# Fitting a nanobody to the loops of an Exiguobacterium DUF3885 protein

The surface this nanobody covers on its target, a DUF3885 domain-containing protein from Exiguobacterium, is made almost entirely of loops. Acidic and basic side chains lie among a few hydrophobic ones, including a leucine and a phenylalanine.

Target sequence: MKLERYLQTEFQNVTLFEDSFVGKELSIRLELEKNLYQLKDGSDDINFDYFHSVYEKSIALFEDIFREEEQFYLVTHVRSELNFAQKTATKVFHHLKHKNDKYKMEYKKKVINEEEKIIQYAVLLPSKDALDYRMLIKAICNQDFKDLQPRLRHKYTYYPEVFFVNVDRNIILNIFDDRGCFVLFSDEDELNGFRNVYKDNIFDDTY

Starting nanobody: EVQLVESGGGVVQPGGSLRLSCVASRIIISEYPIAWYRQTPGNQRDWLATILYDDHTNYADSVKGRFTVSRDNAKNTVYLQMNSLRPEDTALYYCRDYRYDYWGQGTLVTVSS

Co-folded model of the target and the binder:
Amino acid sequence: MKLERYLQTEFQNVTLFEDSFVGKELSIRLELEKNLYQLKDGSDDINFDYFHSVYEKSIALFEDIFREEEQFYLVTHVRSELNFAQKTATKVFHHLKHKNDKYKMEYKKKVINEEEKIIQYAVLLPSKDALDYRMLIKAICNQDFKDLQPRLRHKYTYYPEVFFVNVDRNIILNIFDDRGCFVLFSDEDELNGFRNVYKDNIFDDTY
Amino acid sequence: EVQLVESGGGVVQPGGSLRLSCVASRIIISEYPIAWYRQTPGNQRDWLATILYDDHTNYADSVKGRFTVSRDNAKNTVYLQMNSLRPEDTALYYCRDYRYDYWGQGTLVTVSS
């Protein structure tokens, strides 16, 4: 199944290349940790209590959205200069547990301005057990703090964006960094149920 | 690719004030933690202050109460307001982006009578 056809069918004109979540009726932004900060008070030392909390909450959120035996696309957007010769594999796909899954990869290039492009890579996985999602999620959350491991940064590219597209529930999760995530739904009842469970973490962007 | 450019350094008397600017290009500064450091010859860079995405600020004890970091997202700029300057504040001042670990070239502050 092509990712593009799936998104067009189930999410009507949503693409992952643009502001896919901003202003959408059926999207929610969550703030992962509200009570701690990334650095220890009075220093530039990493506050590991903050990151431990962010890891636990983001992994728990993933597991709540991605249940047993549910298929999903692992999608990454890798931004670079137009003249950079991109390798086919990214560090994101190093987290696949079954190396043969990378041979099912879909690929799409989008030129975004006179100097830069985005390459979208997507792999359909049979379940969350096909992915070391715990380590991948930690790597996503670590992006703003170079001393944290694991990481996804390549020298000549921007830090990759990662999307998890549950094709059985029609839910899209984008953990964008340690601050939080967007969740996009196709069904208002799913959204309302989710809103009730995560009400304390909802980032209210009406302000 | 990404660049940070510091400005606003100069010569000032003890007790004086200066405002440093860090202008970012090719990144949106409100999405990144930004820090100020300073360096004297032969020494490591000393951390001074950090502003996080939610405008939460952290200060080193040596500057707390005298220095203030702030952000103007419309100008893609982070500021360091330095008050009650002392001769030991004489240094080359840098801003730093945490995500990509970019540094500017620095702006020189000299505090002398």

Numbering runs sequentially along each chain, without an antibody scheme. Initially, the binder's CDR2 and nearby framework meet the target loop from Y37 to D44, while all three CDRs reach the target stretch from Q143 to K146. Every structure and every effect on binding described here comes from computation, not experiment. Each mutant is built on and compared with the working design, the best so far.

## Y98H

Binder Y98, in CDR3, rests against target F145. With histidine there, predicted affinity is essentially unchanged, and the starting sequence remains the working design. H98 hydrogen-bonds to target D44 and pairs backbone to backbone with target K146, while binder T50 and R96 also engage D44. Losses elsewhere, including the salt bridge from binder R26 to target E115, may offset these additions.

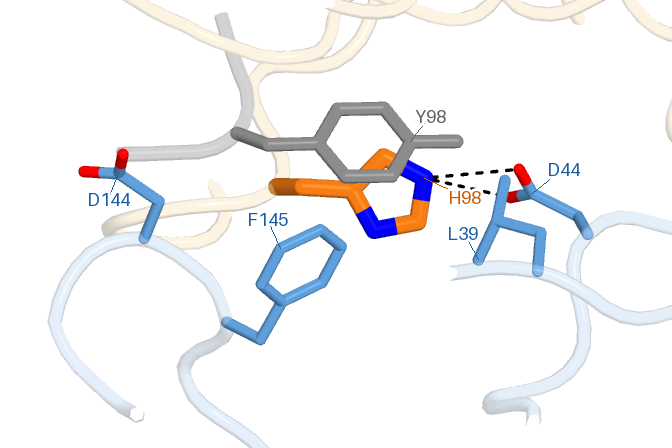
Y98H near target L39, D44, D144 and F145, with the old side chain gray, the new one orange and target residues blue. In every panel, a dashed line is a polar contact in that particular model; the text follows the consensus of the predictions, so the two can differ.

## Y53H+R99W

In CDR2, Y53 lies against target Q38 and R179 and hydrogen-bonds to D144 and D178. In CDR3, R99 forms salt bridges with target D144 and D177. Replacing both brings a large predicted loss, and the mutant cannot be placed reliably. Removing a positive charge from beside these aspartates is a plausible cause, but either substitution could be responsible.

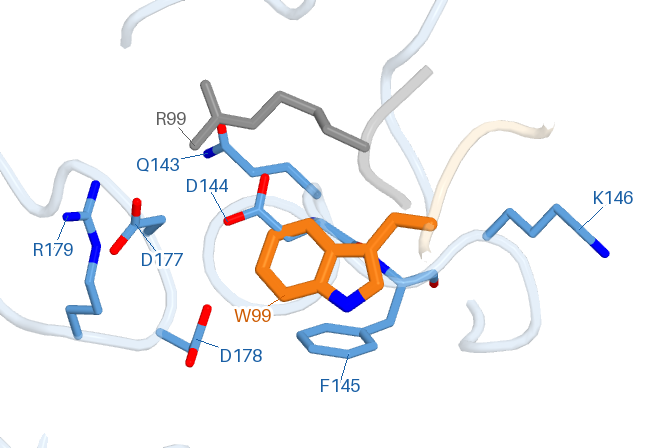
R99W overlaid on the earlier pose, near target D144, D177, D178 and R179.

## Y53F+D101G

This mutant removes the hydroxyl from binder Y53, the hydrogen-bond partner of target D144 and D178, and the side chain from CDR3's D101, which lies against target K146. Predicted affinity rises, and both substitutions enter the working design.

F53 sits among target Q38, D144, F145 and R179, while G101 only grazes K146. Binder Y98 and R99 gain main-chain hydrogen bonds to target K146 and D144, respectively. Glycine may let CDR3 settle closer, or the plain ring may pack better; the two effects cannot be separated.

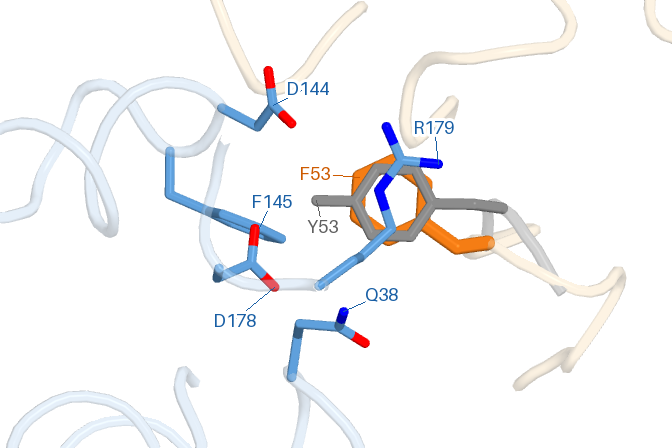
Y53F among target Q38, D144, F145, D178 and R179.

## L52F

Binder L52, in CDR2, leans on target L39. Predicted affinity falls sharply when it becomes phenylalanine, and no dependable binding orientation emerges. Both side chains are hydrophobic, so the likelier problem is shape: a broad, rigid ring may not fit where leucine does.

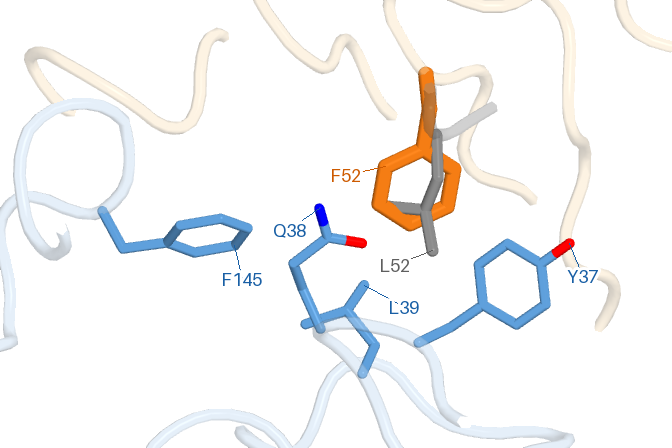
L52F beside target Y37, Q38, L39 and F145.

## G101P

Proline replaces binder G101, which makes only glancing contact with target K146. The result is a large predicted loss. The nanobody adopts a different pose, with P101 against target V22 and F182. Proline restricts the backbone and lacks an amide hydrogen, so it may exclude the CDR3 conformation needed for the previous pose.

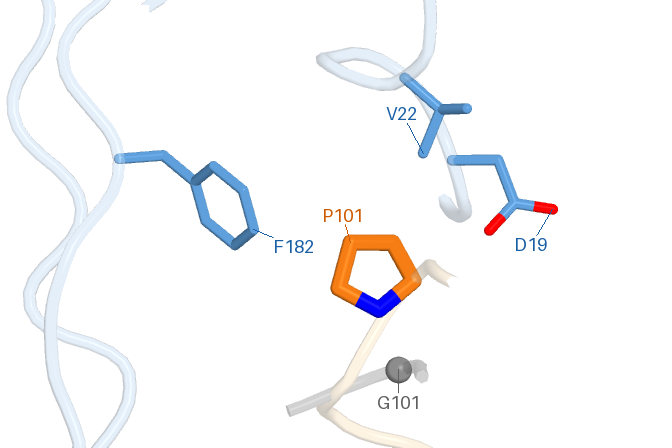
G101P with the old binder overlaid on the mutant's pose, near target D19, V22 and F182.

## L52I+F53W

Two CDR2 neighbors change together: L52, which touches target L39, and F53, which contacts target Q38, D144, F145 and R179. Predicted affinity falls a long way, leaving the arrangement of the complex uncertain. Isoleucine branches closer to the backbone and tryptophan adds bulk, and either could upset a close fit.

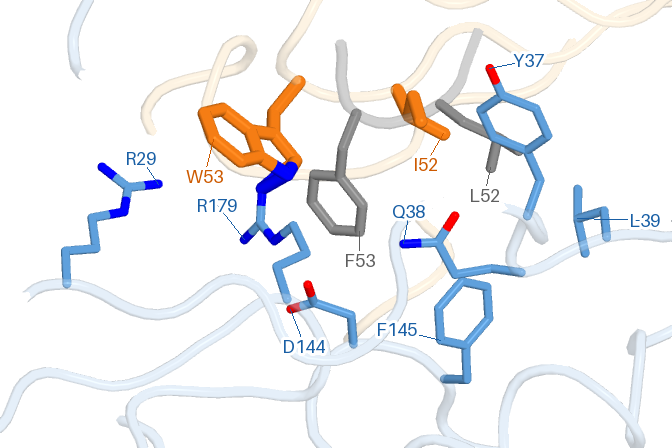
L52I+F53W near target Y37, Q38, L39, D144, F145 and R179.

## P33V

In CDR1, P33 sits against target F145. Valine gives a predicted gain and is carried forward. It keeps that contact, while binder L52 picks up target Y37 and binder N58 picks up target G42. The binder's own Y37 loses its hydrogen bond to target D44. Valine may fit the phenyl ring better, or removing proline may let the surrounding backbone adjust.

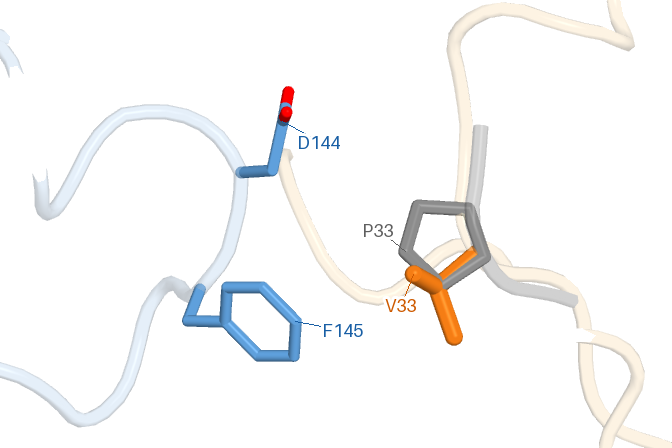
P33V beside target D144 and F145.

## V33G+H56L

Binder V33, against target F145, becomes glycine, and CDR2's H56, against target Y37, becomes leucine. The predicted loss is large, with no trustworthy pose to inspect. Glycine offers F145 no side chain, and leucine cannot reproduce histidine's flat ring, so both substitutions are suspects.

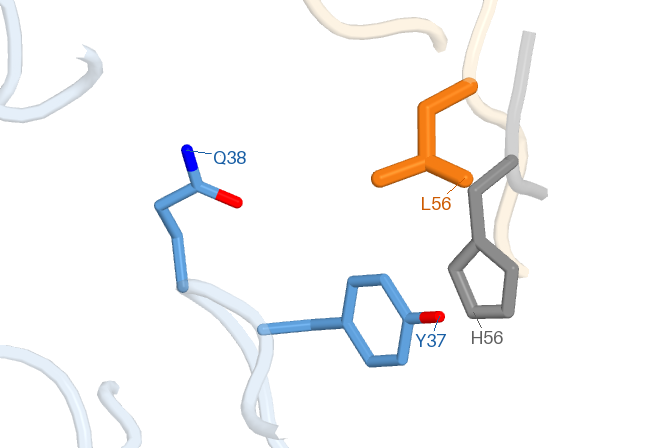
H56L beside target Y37 and Q38.

## V33I

Isoleucine adds one carbon to binder V33, at its contact with target F145. Predicted affinity falls, so valine stays. I33 still touches F145, and the contacts do not explain the difference; the space may simply favor valine's size.

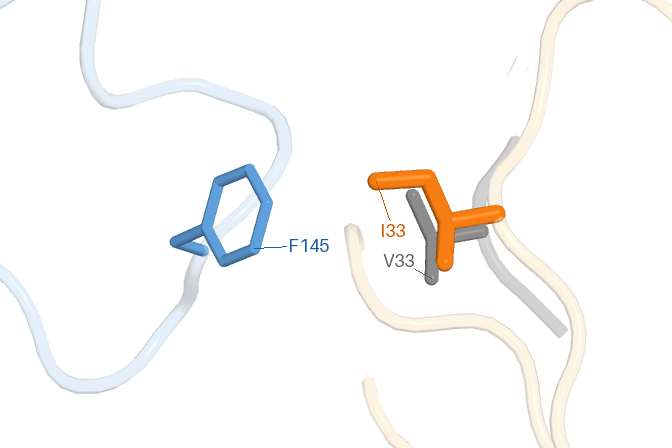
V33I beside target F145.

## L52M

Binder L52 now lies against both target Y37 and L39. Exchanging it for methionine causes a steep fall in predicted affinity. M52 retains L39 but trades target Y37 for Q38. A flexible, unbranched chain probably fills this space less well and costs more to hold in place.

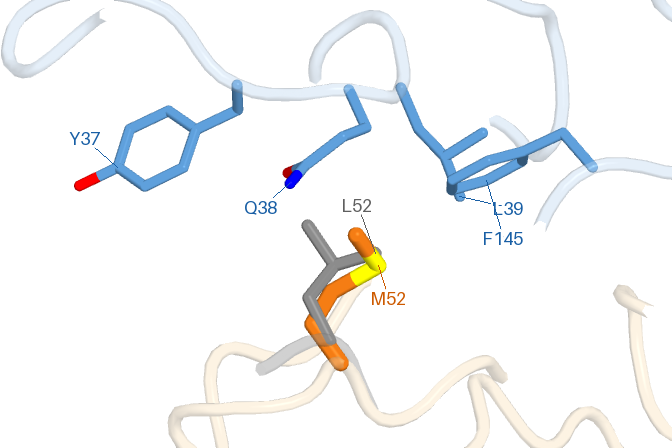
L52M near target Y37, Q38, L39 and F145.

## Y98H with V33, F53 and G101

Histidine again replaces binder Y98, which by now touches target L39 and F145 and shares a backbone hydrogen bond with K146. This time predicted affinity rises, and H98 joins the working design.

It preserves those contacts and adds a hydrogen bond to target D44. Binder Y37 and T50 also gain bonds to D44, and binder N58 to the backbone of target G42. The smaller ring may let polar groups gather around the aspartate. Since the same substitution was neutral earlier, its value appears to depend on the intervening changes.

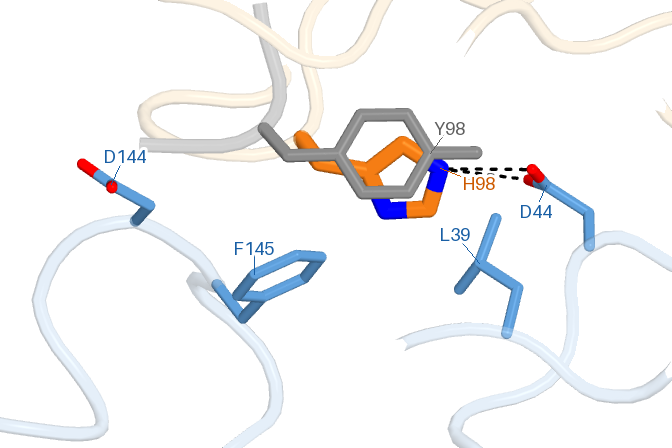
Y98H among target L39, D44, D144 and F145.

## L52M+H98Q

Methionine replaces binder L52, next to target Y37 and L39, while glutamine replaces H98, which contacts target L39, D44, F145 and K146. A large predicted loss follows, and the binder's position is unresolved. L52M was already very costly alone, so this says little about glutamine.

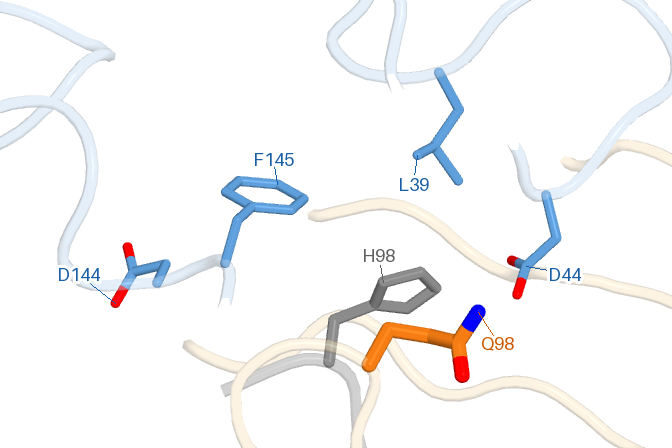
H98Q overlaid on the earlier pose, near target L39, D44, D144 and F145.

## D54G+N58V

In CDR2, D54 scarcely reaches target Y37, whereas N58 hydrogen-bonds to the backbone of target K40, G42 and S43. With glycine and valine in their places, predicted affinity falls heavily. G54 has no consistent partner, V58 merely brushes the loop, and binder L52, F53 and H98 each lose some packing. Valine's side chain cannot replace the amide's hydrogen bonds, which is the likelier cause, though D54G may contribute.

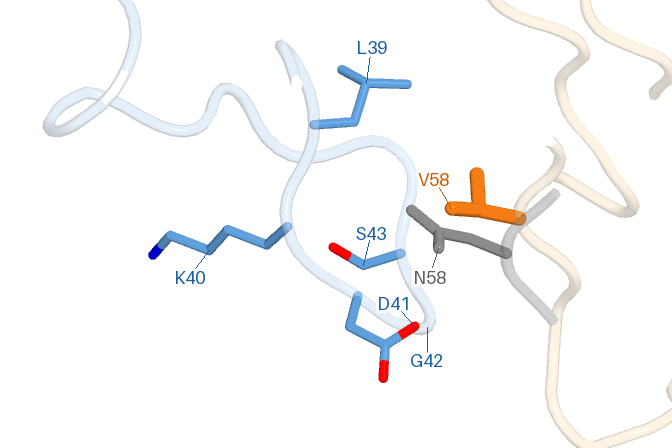
N58V along target L39, K40, D41, G42 and S43.

## E31L+H98Y

CDR1's E31, with no regular target contact, becomes leucine, and binder H98, beside target L39, D44, F145 and K146, reverts to tyrosine. Together they produce a large predicted loss.

L31 only skims target D144 and R179. Y98 keeps histidine's contacts, even the bond to D44, but binder Y37 and T50 lose theirs to that aspartate, and binder F53 leaves target F145. New salt bridges from binder R26 to target E115 and E116 do not compensate. Tyrosine may crowd the groups around D44, although its effect is not isolated.

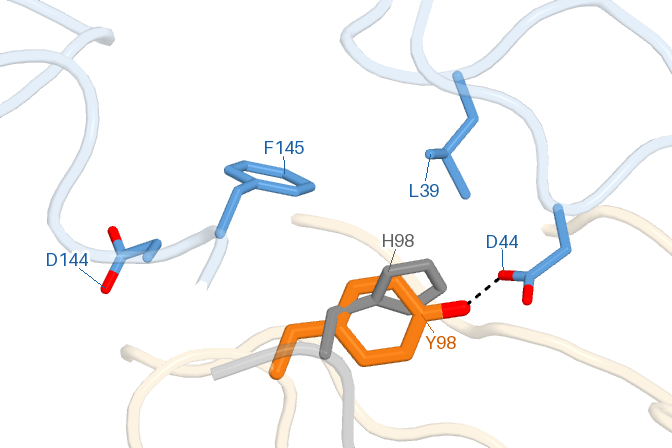
H98Y among target L39, D44, D144 and F145.

## G101W

Binder G101, just within reach of target K146, takes on the largest side chain. Predicted affinity falls sharply, and no convincing complex forms in the model. Together with the proline result, this suggests that the position needs backbone freedom, little bulk, or both.

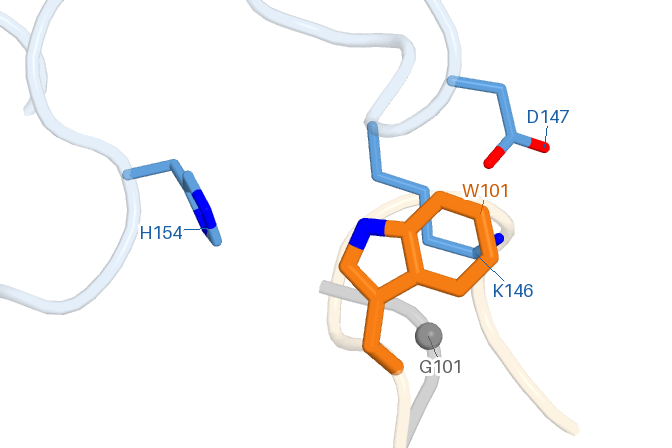
G101W overlaid on the earlier pose, near target K146, D147 and H154.

## L52I

Here isoleucine alone replaces binder L52, the neighbor of target Y37 and L39. The predicted loss is large. I52 keeps only L39, while binder F53 parts from target F145 and binder H98 from target L39. Moving the branch point seems to disturb the whole hydrophobic cluster, reinforcing the idea that leucine's exact shape matters.

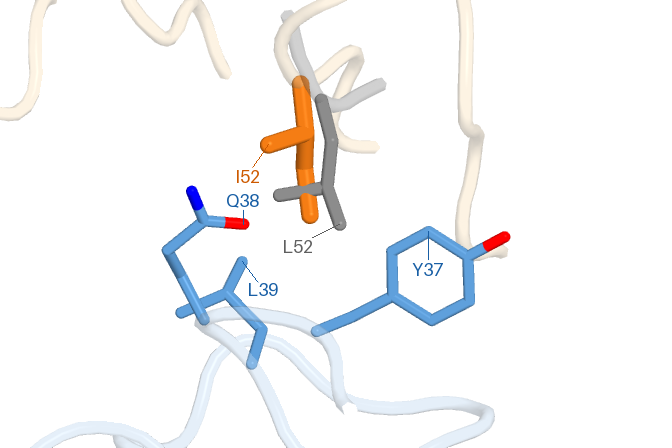
L52I beside target Y37, Q38 and L39.

## R96Q

In CDR3, R96 holds a positive charge near the similarly charged target K146. When neutral glutamine takes over, predicted affinity falls steeply. There is no reliable pose to explain why, but removing the apparent repulsion is evidently not enough.

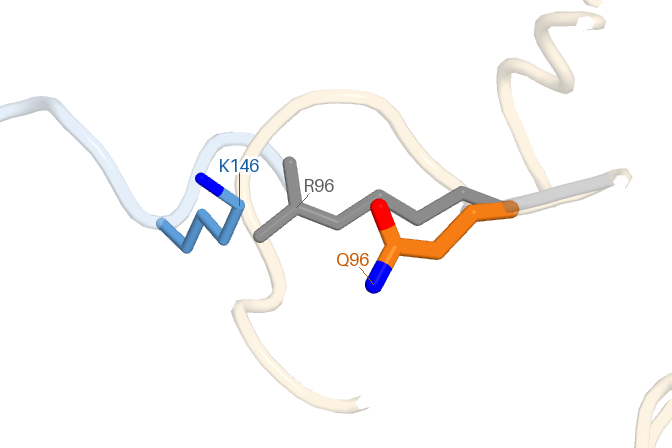
R96Q overlaid on the earlier pose, beside target K146.

## R96Y+R99K

Tyrosine replaces binder R96, near target K146. Lysine replaces binder R99, which holds target D144 through a salt bridge and a main-chain hydrogen bond and also bonds to target R151 through its backbone. The pair yields a predicted gain and is kept.

Y96 lightly touches K146. K99 preserves arginine's interactions and adds packing against target Q143, though binder L52 loses target Y37 and binder N58 loses target G42. Tyrosine may remove repulsion while supplying bulk that glutamine lacks, or lysine may fit better; neither can be credited alone.

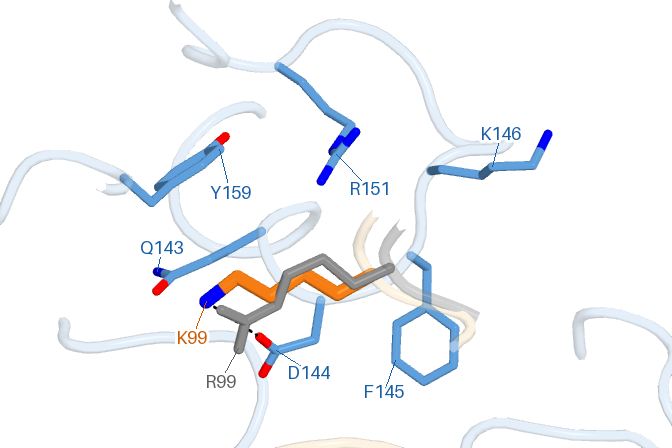
R99K among target Q143, D144, F145, K146, R151 and Y159.

## What this target wants from a binder

The best design overall is P33V+Y53F+R96Y+Y98H+R99K+D101G, with a confidently modelled interface and a large predicted gain over the start.

Final sequence: EVQLVESGGGVVQPGGSLRLSCVASRIIISEYVIAWYRQTPGNQRDWLATILFDDHTNYADSVKGRFTVSRDNAKNTVYLQMNSLRPEDTALYYCYDHKYGYWGQGTLVTVSS

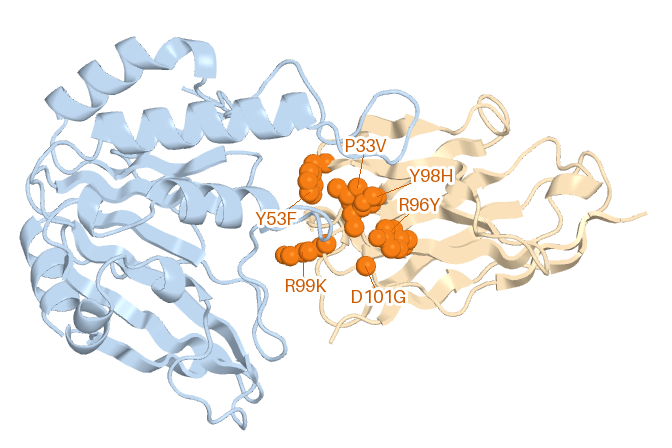
The whole final complex, with the target pale blue, the binder pale orange and side chains that differ from the start as orange spheres.

The predictions favor closely fitted hydrophobic side chains around target L39 and F145: valine at binder position 33, leucine at 52 and phenylalanine at 53. Beside them, they favor hydrogen-bonding groups, with binder Y37, T50 and H98 converging on target D44 and binder N58 holding the neighboring backbone. Binder W47 covers target G42 to D44, binder H56 meets target Y37, and binder Y100 and Y102 meet target R153, although none of these was tested individually.

In CDR3, the favored arrangement pairs the backbone with target D144 and K146 and keeps a positive side chain at binder position 99 for D144. Tyrosine at 96 and glycine at 101 suit it, though each, like F53 and K99, arrived as half of a pair.

The predictions argue against reshaping binder L52, enlarging V33 to isoleucine, putting proline or tryptophan at 101, or using glutamine at 96. More tentatively, because the evidence comes from paired substitutions, they also disfavor removing the side chain at 33, the amide at 58 or the charge at 99.